Client: The target is an SbsA Ig-like domain-containing protein from a Poribacteria bacterium, and the chain shown may be only one of its domains. The binder is a nanobody, numbered straight along its chain.
Target sequence: MAGSPVRRWARAAPGVALAALISVLHVGCDGDSDGVDLGDVTPPSVLATSPMAGDEAGPDVRLTVVFDEDVDSGSAADGISLIGVAGSVAYDAPTRTAAFEPDEPLDPGAYTLSIRSVRDLAGNVMVGAVTVSFVVR
Starting binder: EVQLVESGGGLVQPGGSLRLSCAASDYTFRYFTMGWYRQAPGKGREFVAAISHHGVTAYADSVKGRFTISRDNSKNTVYLQMNSLRAEDTAVYYCAANLFSGDFKVYWGQGTQVTVSS

Co-folded model of the target and the binder:
């Protein structure tokens, strides 16, 4: 629960060293957080996918990724792909769920959903990539 | 080798409630994201709810507002409270555990049957 829309990016006191000003601008609120995400530095993580690794699915399968926090919809669209498959990504912020929609129903075979470089609204990028392999029959 | 054991399934009338439990045998339970999935006959397994090790929850649209996931790390147990049950909730419900690493590994329980029938 971030709740930091009023977090001030500039808290420099007059006469403070230049380094202090830069630090205030970078943090967005506090540099020594109490464990709340003010100046949110926690990258987003994947909570769930559908299909899950190793699942079997039909050709009209809905491919979804659920995040543990709200993410930038453009970065989700850029970062979520089904390898070798044309499609588009829609992101629903209330459910923190991105859906990959293939342009065509999937042929039988093995597929890999790739999630990489998705960022939260504070700009933190997910650590590493997540890949999910499944089979269509 | 995480062992997950579900319980609490059964037969219930529409509008009724059930509480599912999933007990984990592993001391590393507190590091897992835990989830519930369900599978109706002839259909794929679908996401129901998940809870992170920090307690952040997510729900499928079809259950939001009716189901509540929770965890008790002192008991290595995750729960799914299911209210306002409907016939379309009939399925085998599976507990799932995963660690977020480069390999997205999932450990599954055996499943518990939930049947909603008038």
């Amino acid at each position: 629960m971030a709740g930091s829309p009023v977090r001030r990016w500039a808290r420099a006191a007059p006469g403070v060293a230049l380094a202090a000003l830069i630090s205030v601008l970078h943090v967005g609120c506090d540099g020594d957080s109490d464990g709340v995400d003010l100046g949110d530095v926690t990258p987003p993580s994947v909570l769930a996918t559908s299909p899950m690794a190793g699942d079997e699915a039909g050709p009209d399968v809905r491919l979804t990724v659920v995040f543990d926090e709200d993410v930038d919809s453009g970065s989700a669209a850029d970062g979520i792909s089904l390898i070798g498959v044309a499609g588009s990504v829609a992101y629903d912020a209330p459910t923190r769920t991105a859906a990959f929609e293939p342009d065509e129903p999937l042929d039988p075979g093995a597929y890999t959903l790739s999630i990489r470089s998705v960022r939260d609204l504070a700009g933190n990028v997910m650590v590493g990539a997540v890949t999910v392999s499944f089979v269509v029959r | 080798e995480v062992q997950l054991v579900e319980s609490g399934g059964g037969l219930v009338q529409p509008g009724g409630s059930l509480r599912l439990s999933c007990a984990a045998s592993d001391y590393t339970f507190r590091y897992f994201t835990m989830g519930w999935y369900r599978q109706a006959p002839g259909k794929g397994r679908e996401f129901v709810a998940a809870i992170s090790h920090h307690g952040v929850t997510a729900y499928a649209d079809s259950v939001k507002g009716r189901f509540t996931i929770s965890r008790d790390n002192s008991k290595n147990t995750v729960y799914l409270q299911m209210n306002s049950l409907r016939a379309e909730d009939t399925a085998v419900y599976y507990c799932a555990a995963n660690l977020f690493s480069g390999d997205f590994k999932v450990y599954w329980g055996q499943g518990t049957q939930v049947t909603v029938s008038s």
Where does the binder sit?

Consultant: Mostly on the target's Leu47 to Ser50 strand and the nearby Met52, reaching Val132 on another strand. In the binder, framework Tyr37 uses its side chain to hydrogen-bond the backbone of target Thr49, and Phe47 covers Ala48. In CDR2, Val56 lies against Asp68, and the backbone of Thr57 hydrogen-bonds Arg96. In CDR3, Phe100 meets Val46 and Leu47, while Phe104 and Val106 reach Met52, as does framework Trp108. All of this, structures and outcomes alike, is computed rather than measured, so experiments could disagree.

Client: The first step edits CDR3: phenylalanine 104 to leucine. Phe104 rests on the target's Met52 and Val132. If this edit were adopted, would it be worth keeping for binding?

Consultant: Yes, predicted binding improves, and the edit is carried forward. Leu104 keeps both contacts and adds Ala53, and its backbone now pairs with that of target Thr131. Perhaps the smaller greasy side chain fits this patch more comfortably.

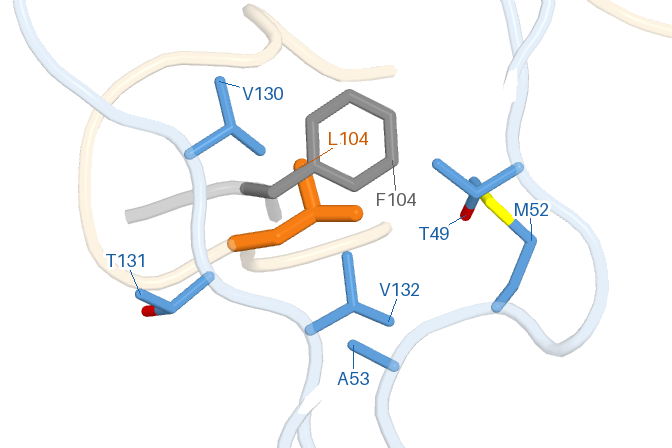
Phenylalanine 104 to leucine, with the old side chain in gray, the new one in orange, and target residues including Met52, Ala53, Thr131 and Val132 in blue. Here and below, any dashes link polar atoms that lie close in one sampled model; the text follows the consensus of the predictions, so the two can differ.

Client: The next step pairs two edits: valine 56 to isoleucine in CDR2 and asparagine 98 to tyrosine in CDR3. Val56 touches the target's Asp68; Asn98 only grazes Met52. What happens to binding when the binder carries both?

Consultant: It probably improves, so both edits stay. Ile56 still lies against Asp68. Tyr98 now covers Met52, and its side chain hydrogen-bonds the backbone of Leu47. Elsewhere, Tyr37 bonds to the backbone of Thr49, while Thr33 gives up its contact with Leu47. Tyrosine's large, partly polar ring plausibly helps, but the step can't divide credit between the two edits.

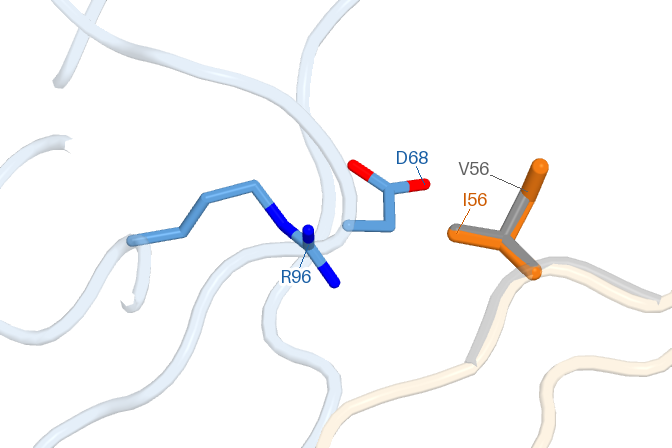
Valine 56 to isoleucine near target residues Asp68 and Arg96, with the old binder laid onto the new pose.

Client: Now alanine 58 to tryptophan in CDR2, together with tyrosine 98 to tryptophan. Ala58 lightly brushes the target's Leu47, Val66 and Arg96; Tyr98 has the contacts you just described. In the model, does the pair tighten or loosen the complex?

Consultant: It loosens the predicted complex by a wide margin, so the best design so far stands. Neither tryptophan settles into a position the model is sure of, so their contacts can't be read. Bulk may be the trouble, though the step can't say at which position.

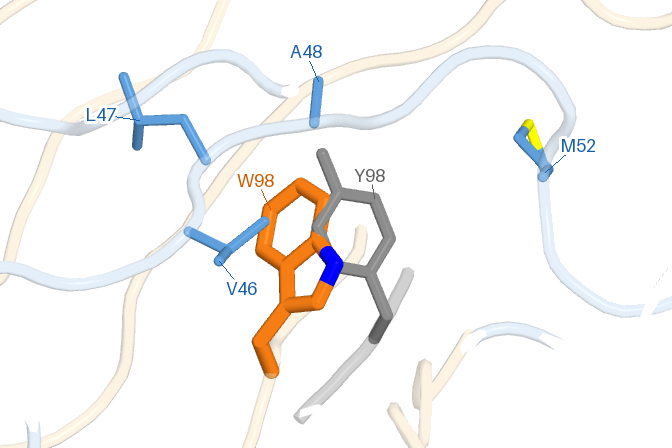
Tyrosine 98 to tryptophan, near target residues Val46, Leu47, Ala48 and Met52.

Client: Next, one edit: tyrosine 98 to isoleucine. The tyrosine covers the target's Met52 and hydrogen-bonds the backbone of Leu47. Is the interaction likely to be reinforced?

Consultant: No, the model expects it to be undermined, and the edit is dropped. Ile98 still covers Met52, and Leu104 gains a contact with Val130, but the bond to Leu47 is gone. Isoleucine has no polar group to replace it, which is a likely reason.

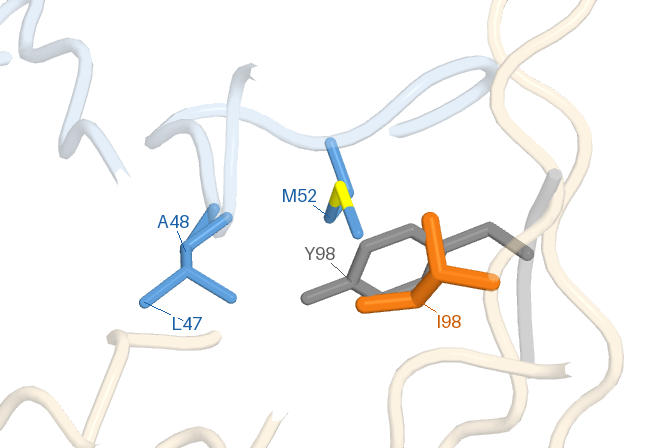
Tyrosine 98 to isoleucine, near target residues Leu47, Ala48 and Met52.

Client: Then tyrosine 98 to phenylalanine, which keeps the ring and removes only the hydroxyl. The old contacts are the same, with Met52 and the backbone of Leu47. Would this edit be worth keeping?

Consultant: No, predicted binding declines sharply, and Tyr98 remains. Phe98 still lies on Met52 but has no hydrogen bond to Leu47. The hydroxyl therefore seems to matter, although the contacts don't show why phenylalanine fares even worse than isoleucine.

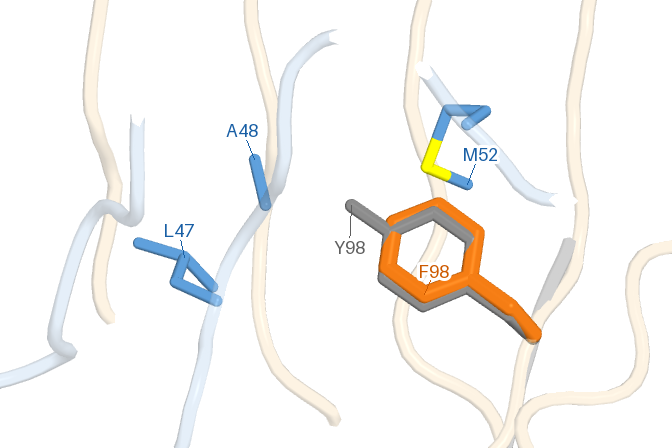
Tyrosine 98 to phenylalanine, near target residues Leu47, Ala48 and Met52.

Client: The following step joins isoleucine 56 to arginine with phenylalanine 100 to tyrosine. Ile56 lies against the target's Asp68; Phe100, in CDR3, covers Val46 and Val130. What happens to binding with both?

Consultant: It probably deteriorates badly, so neither edit is kept. On paper the contacts look richer: Arg56 forms salt bridges with Asp40, Asp68 and Glu69 and also touches Thr42. Tyr100 keeps the contacts of Phe100, and Thr33 regains Leu47. Nothing in the contacts explains the loss, and the two edits can't be separated.

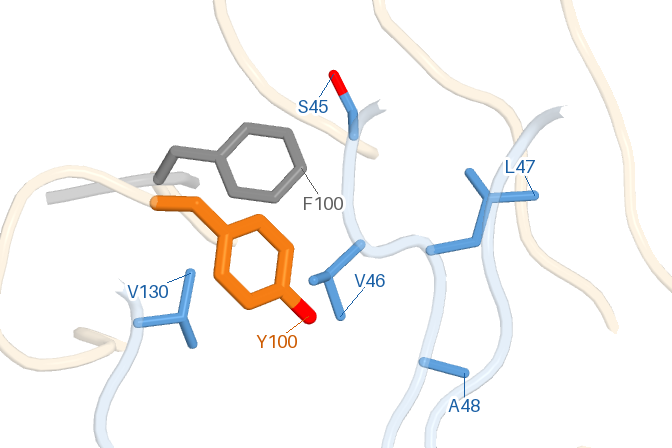
Phenylalanine 100 to tyrosine, near target residues including Val46, Leu47 and Val130.

Client: Another pair: isoleucine 51 to tyrosine in CDR2 and valine 106 to tyrosine in CDR3. Ile51 scarcely meets the target's Leu47, while Val106 sits on Met52. Does the pair tighten or loosen the modelled complex?

Consultant: It loosens it greatly, and the best design so far is unchanged. The model can't place either tyrosine with confidence, so there are no new contacts to interpret. Two much larger side chains may simply not fit, but which one does the harm is unknown.

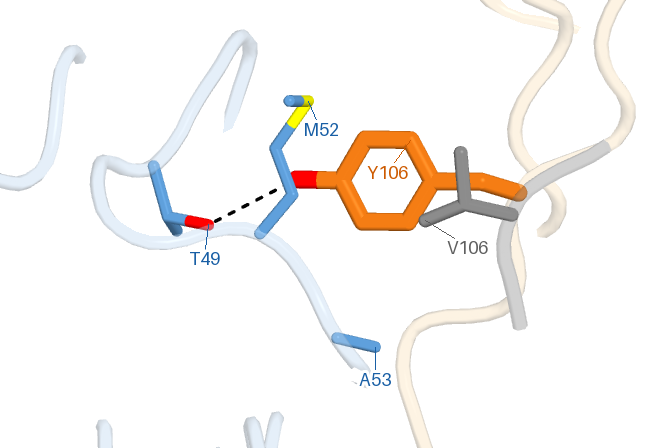
Valine 106 to tyrosine, near target residues Thr49, Met52 and Ala53.

Client: In CDR1, consider threonine 33 to proline. Thr33 makes only slight contact with the target's Leu47. Is the interaction likely to be reinforced?

Consultant: No, it is likely undermined, and heavily, so Thr33 stays. Pro33 actually makes fuller contact with Leu47, but the whole predicted pose shifts. The local contact doesn't account for the result.

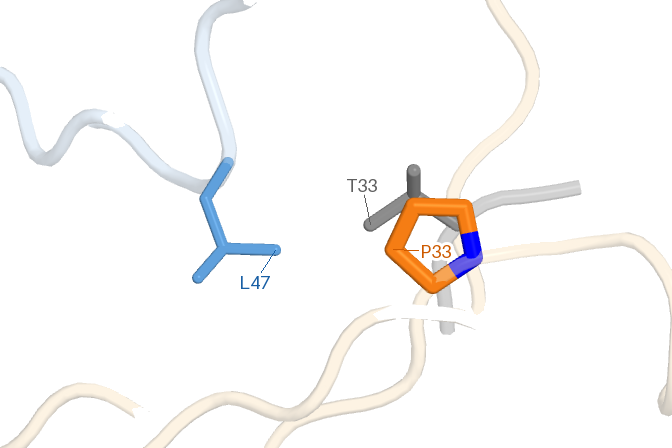
Threonine 33 to proline, near target residue Leu47.

Client: Back in CDR2, the next edit is alanine 50 to glycine. Ala50 rests on the target's Leu47. Would you keep it?

Consultant: No, predicted binding declines, and alanine is retained. Gly50 hardly reaches Leu47. Losing even one methyl group probably costs some greasy contact here.

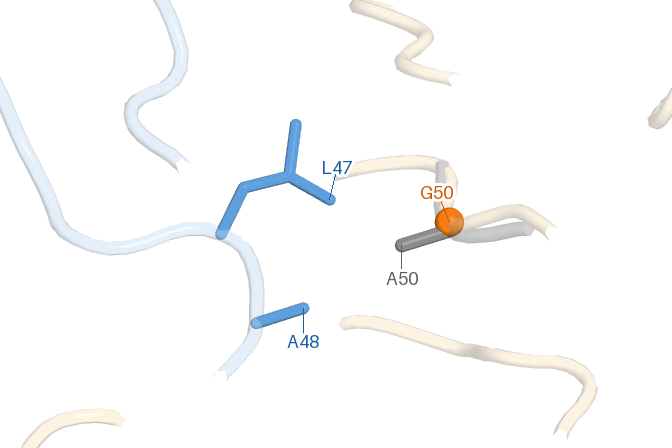
Alanine 50 to glycine, near target residues Leu47 and Ala48.

Client: What happens to binding with phenylalanine 100 to leucine? The phenylalanine covers the target's Val46 and Val130.

Consultant: It probably stays about level, so the edit isn't adopted. Leu100 keeps Val46 and trades Val130 for Leu47. One greasy contact replaces another, which may be why little changes.

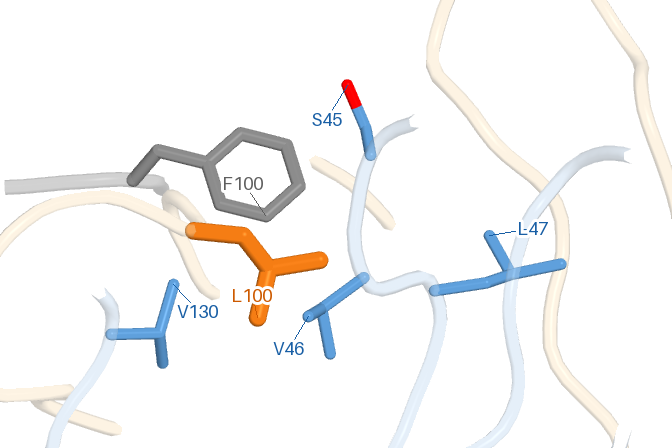
Phenylalanine 100 to leucine, near target residues Ser45, Val46, Leu47 and Val130.

Client: At position 56, take isoleucine 56 to methionine. The isoleucine lies against the target's Asp68. Does the edit tighten or loosen the complex in the model?

Consultant: It loosens it, and Ile56 stays. Met56 touches the same aspartate, but the predicted pose shifts. The listed contact alone doesn't explain the loss.

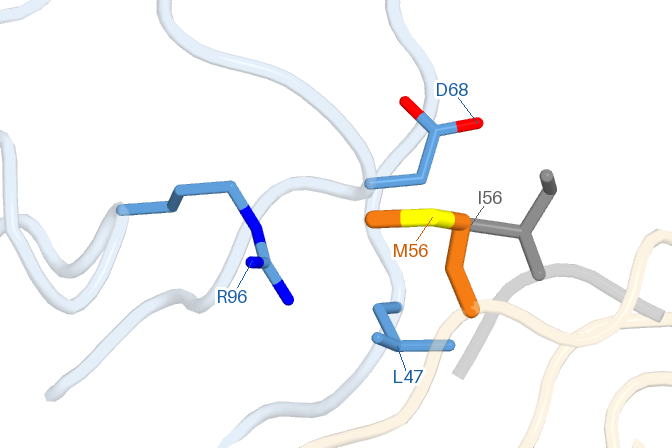
Isoleucine 56 to methionine, near target residues Leu47, Asp68 and Arg96.

Client: And isoleucine 56 to tyrosine, starting from that same contact with Asp68? Is the interaction likely to be reinforced?

Consultant: No, the prediction is that it is strongly undermined, so isoleucine holds its place. Tyr56 also keeps Asp68 while the pose shifts. The larger ring may be hard to accommodate, but the contacts don't settle it.

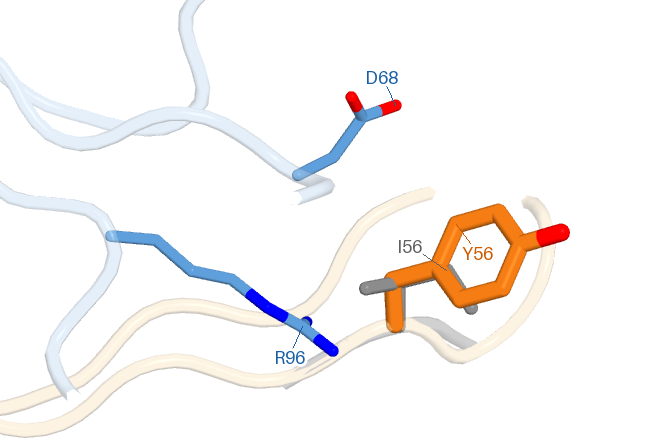
Isoleucine 56 to tyrosine, near target residues Asp68 and Arg96.

Client: The next step combines tyrosine 98 to asparagine with leucine 104 to phenylalanine, restoring the starting residues at both positions. Tyr98 has its Met52 contact and Leu47 bond; Leu104 touches Met52 and Val132 and pairs with the backbone of Thr131. Would the two be worth keeping?

Consultant: No, predicted binding falls steeply, and both are dropped. Asn98 scarcely reaches Met52. Phe104 touches Met52, Ala53, Val130 and Val132, but its backbone pairing with Thr131 is gone, as is Gly102's. Thr33 gains Leu47, while Phe100 loses Val130. The lost hydrogen bonds are a plausible cause, with the blame shared between the edits.

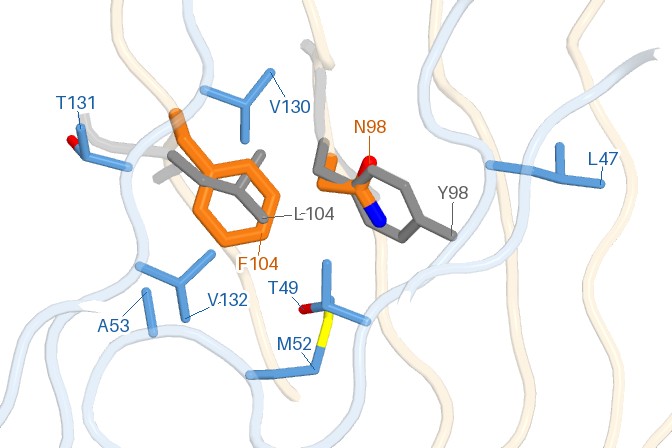
Tyrosine 98 to asparagine and leucine 104 to phenylalanine, near target residues including Leu47, Met52, Thr131 and Val132.

Client: Now valine 106 to alanine, alone. Val106 sits on the target's Met52. What happens to binding?

Consultant: It probably stays about level, so the best design so far keeps its valine. Ala106 only skims Met52. This contact seems to contribute little by itself.

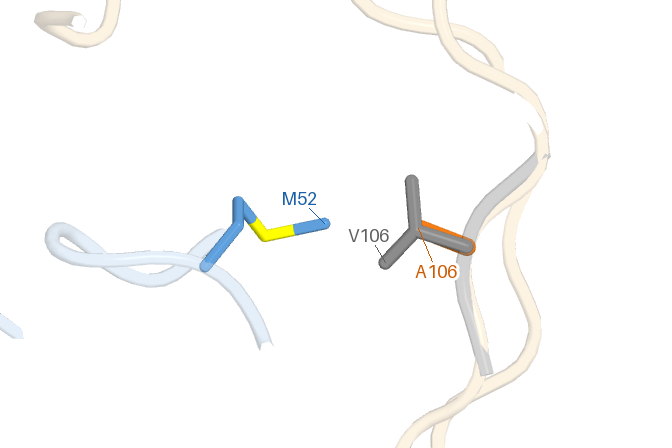
Valine 106 to alanine, near target residue Met52, with the old binder laid onto the new pose.

Client: One more at position 100: phenylalanine 100 to serine. The phenylalanine covers the target's Val46 and Val130. Does the edit tighten or loosen the modelled complex?

Consultant: It tightens it, and serine is carried forward. Ser100 still touches Val46, and its side chain hydrogen-bonds that residue's backbone. Leu104 picks up Val130. A small polar group may suit this spot because it can form a bond that phenylalanine can't.

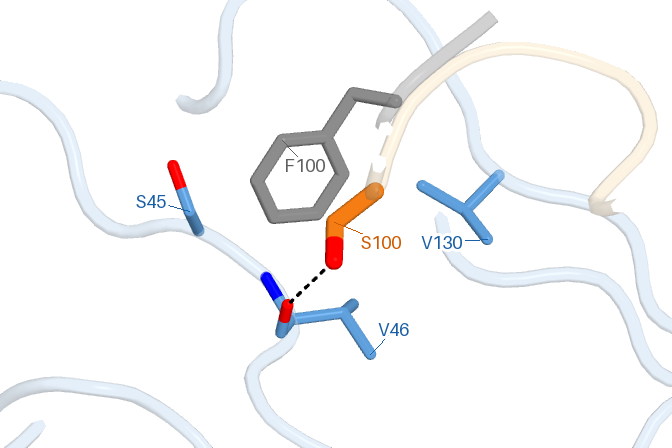
Phenylalanine 100 to serine, near target residues Ser45, Val46 and Val130.

Client: So which design ends up on top?

Consultant: The one carrying that serine, along with Ile56, Tyr98 and Leu104. It is predicted to bind far better than the starting design.
Best design: EVQLVESGGGLVQPGGSLRLSCAASDYTFRYFTMGWYRQAPGKGREFVAAISHHGITAYADSVKGRFTISRDNSKNTVYLQMNSLRAEDTAVYYCAAYLSSGDLKVYWGQGTQVTVSS

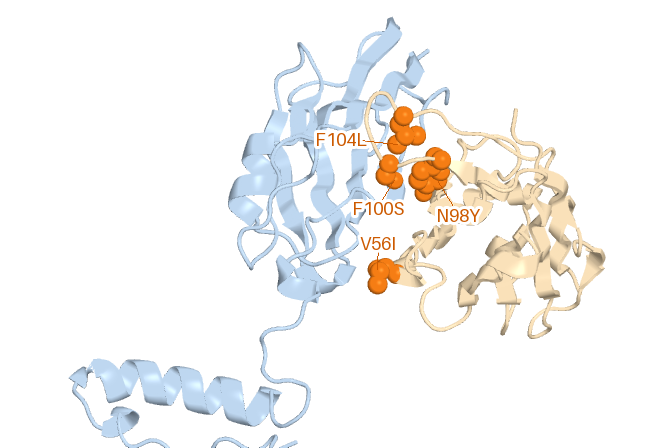
The whole complex, with the target in pale blue, the binder in pale orange, and the side chains that differ from the start as orange spheres.

Client: What does this target want from a binder?

Consultant: The predictions favor a CDR3 that combines greasy contact with hydrogen bonds to the target's backbone. Position 98 wants tyrosine, which covers Met52 and bonds to Leu47; isoleucine and phenylalanine each lose ground alone. Position 104 favors leucine over phenylalanine. Position 100 favors small, polar serine, with leucine no better than phenylalanine.

In CDR2, isoleucine is the safest choice at 56: methionine and tyrosine both do worse, and arginine fails in a pair despite its salt bridges. Its advantage over valine is never isolated. Alanine at 50 beats glycine.

Client: And what should I avoid?

Consultant: The predictions advise against proline at 33, and against assuming that an added contact or charge pair means better binding. Large aromatic residues at 51, 58 and 106 look risky, though they appear only in pairs. Position 106 tolerates alanine. I'd also preserve Tyr37, Arg45, Phe47, Thr57, Gly102, Asp103 and Trp108, which all touch the target in the best model, although no edit tests them.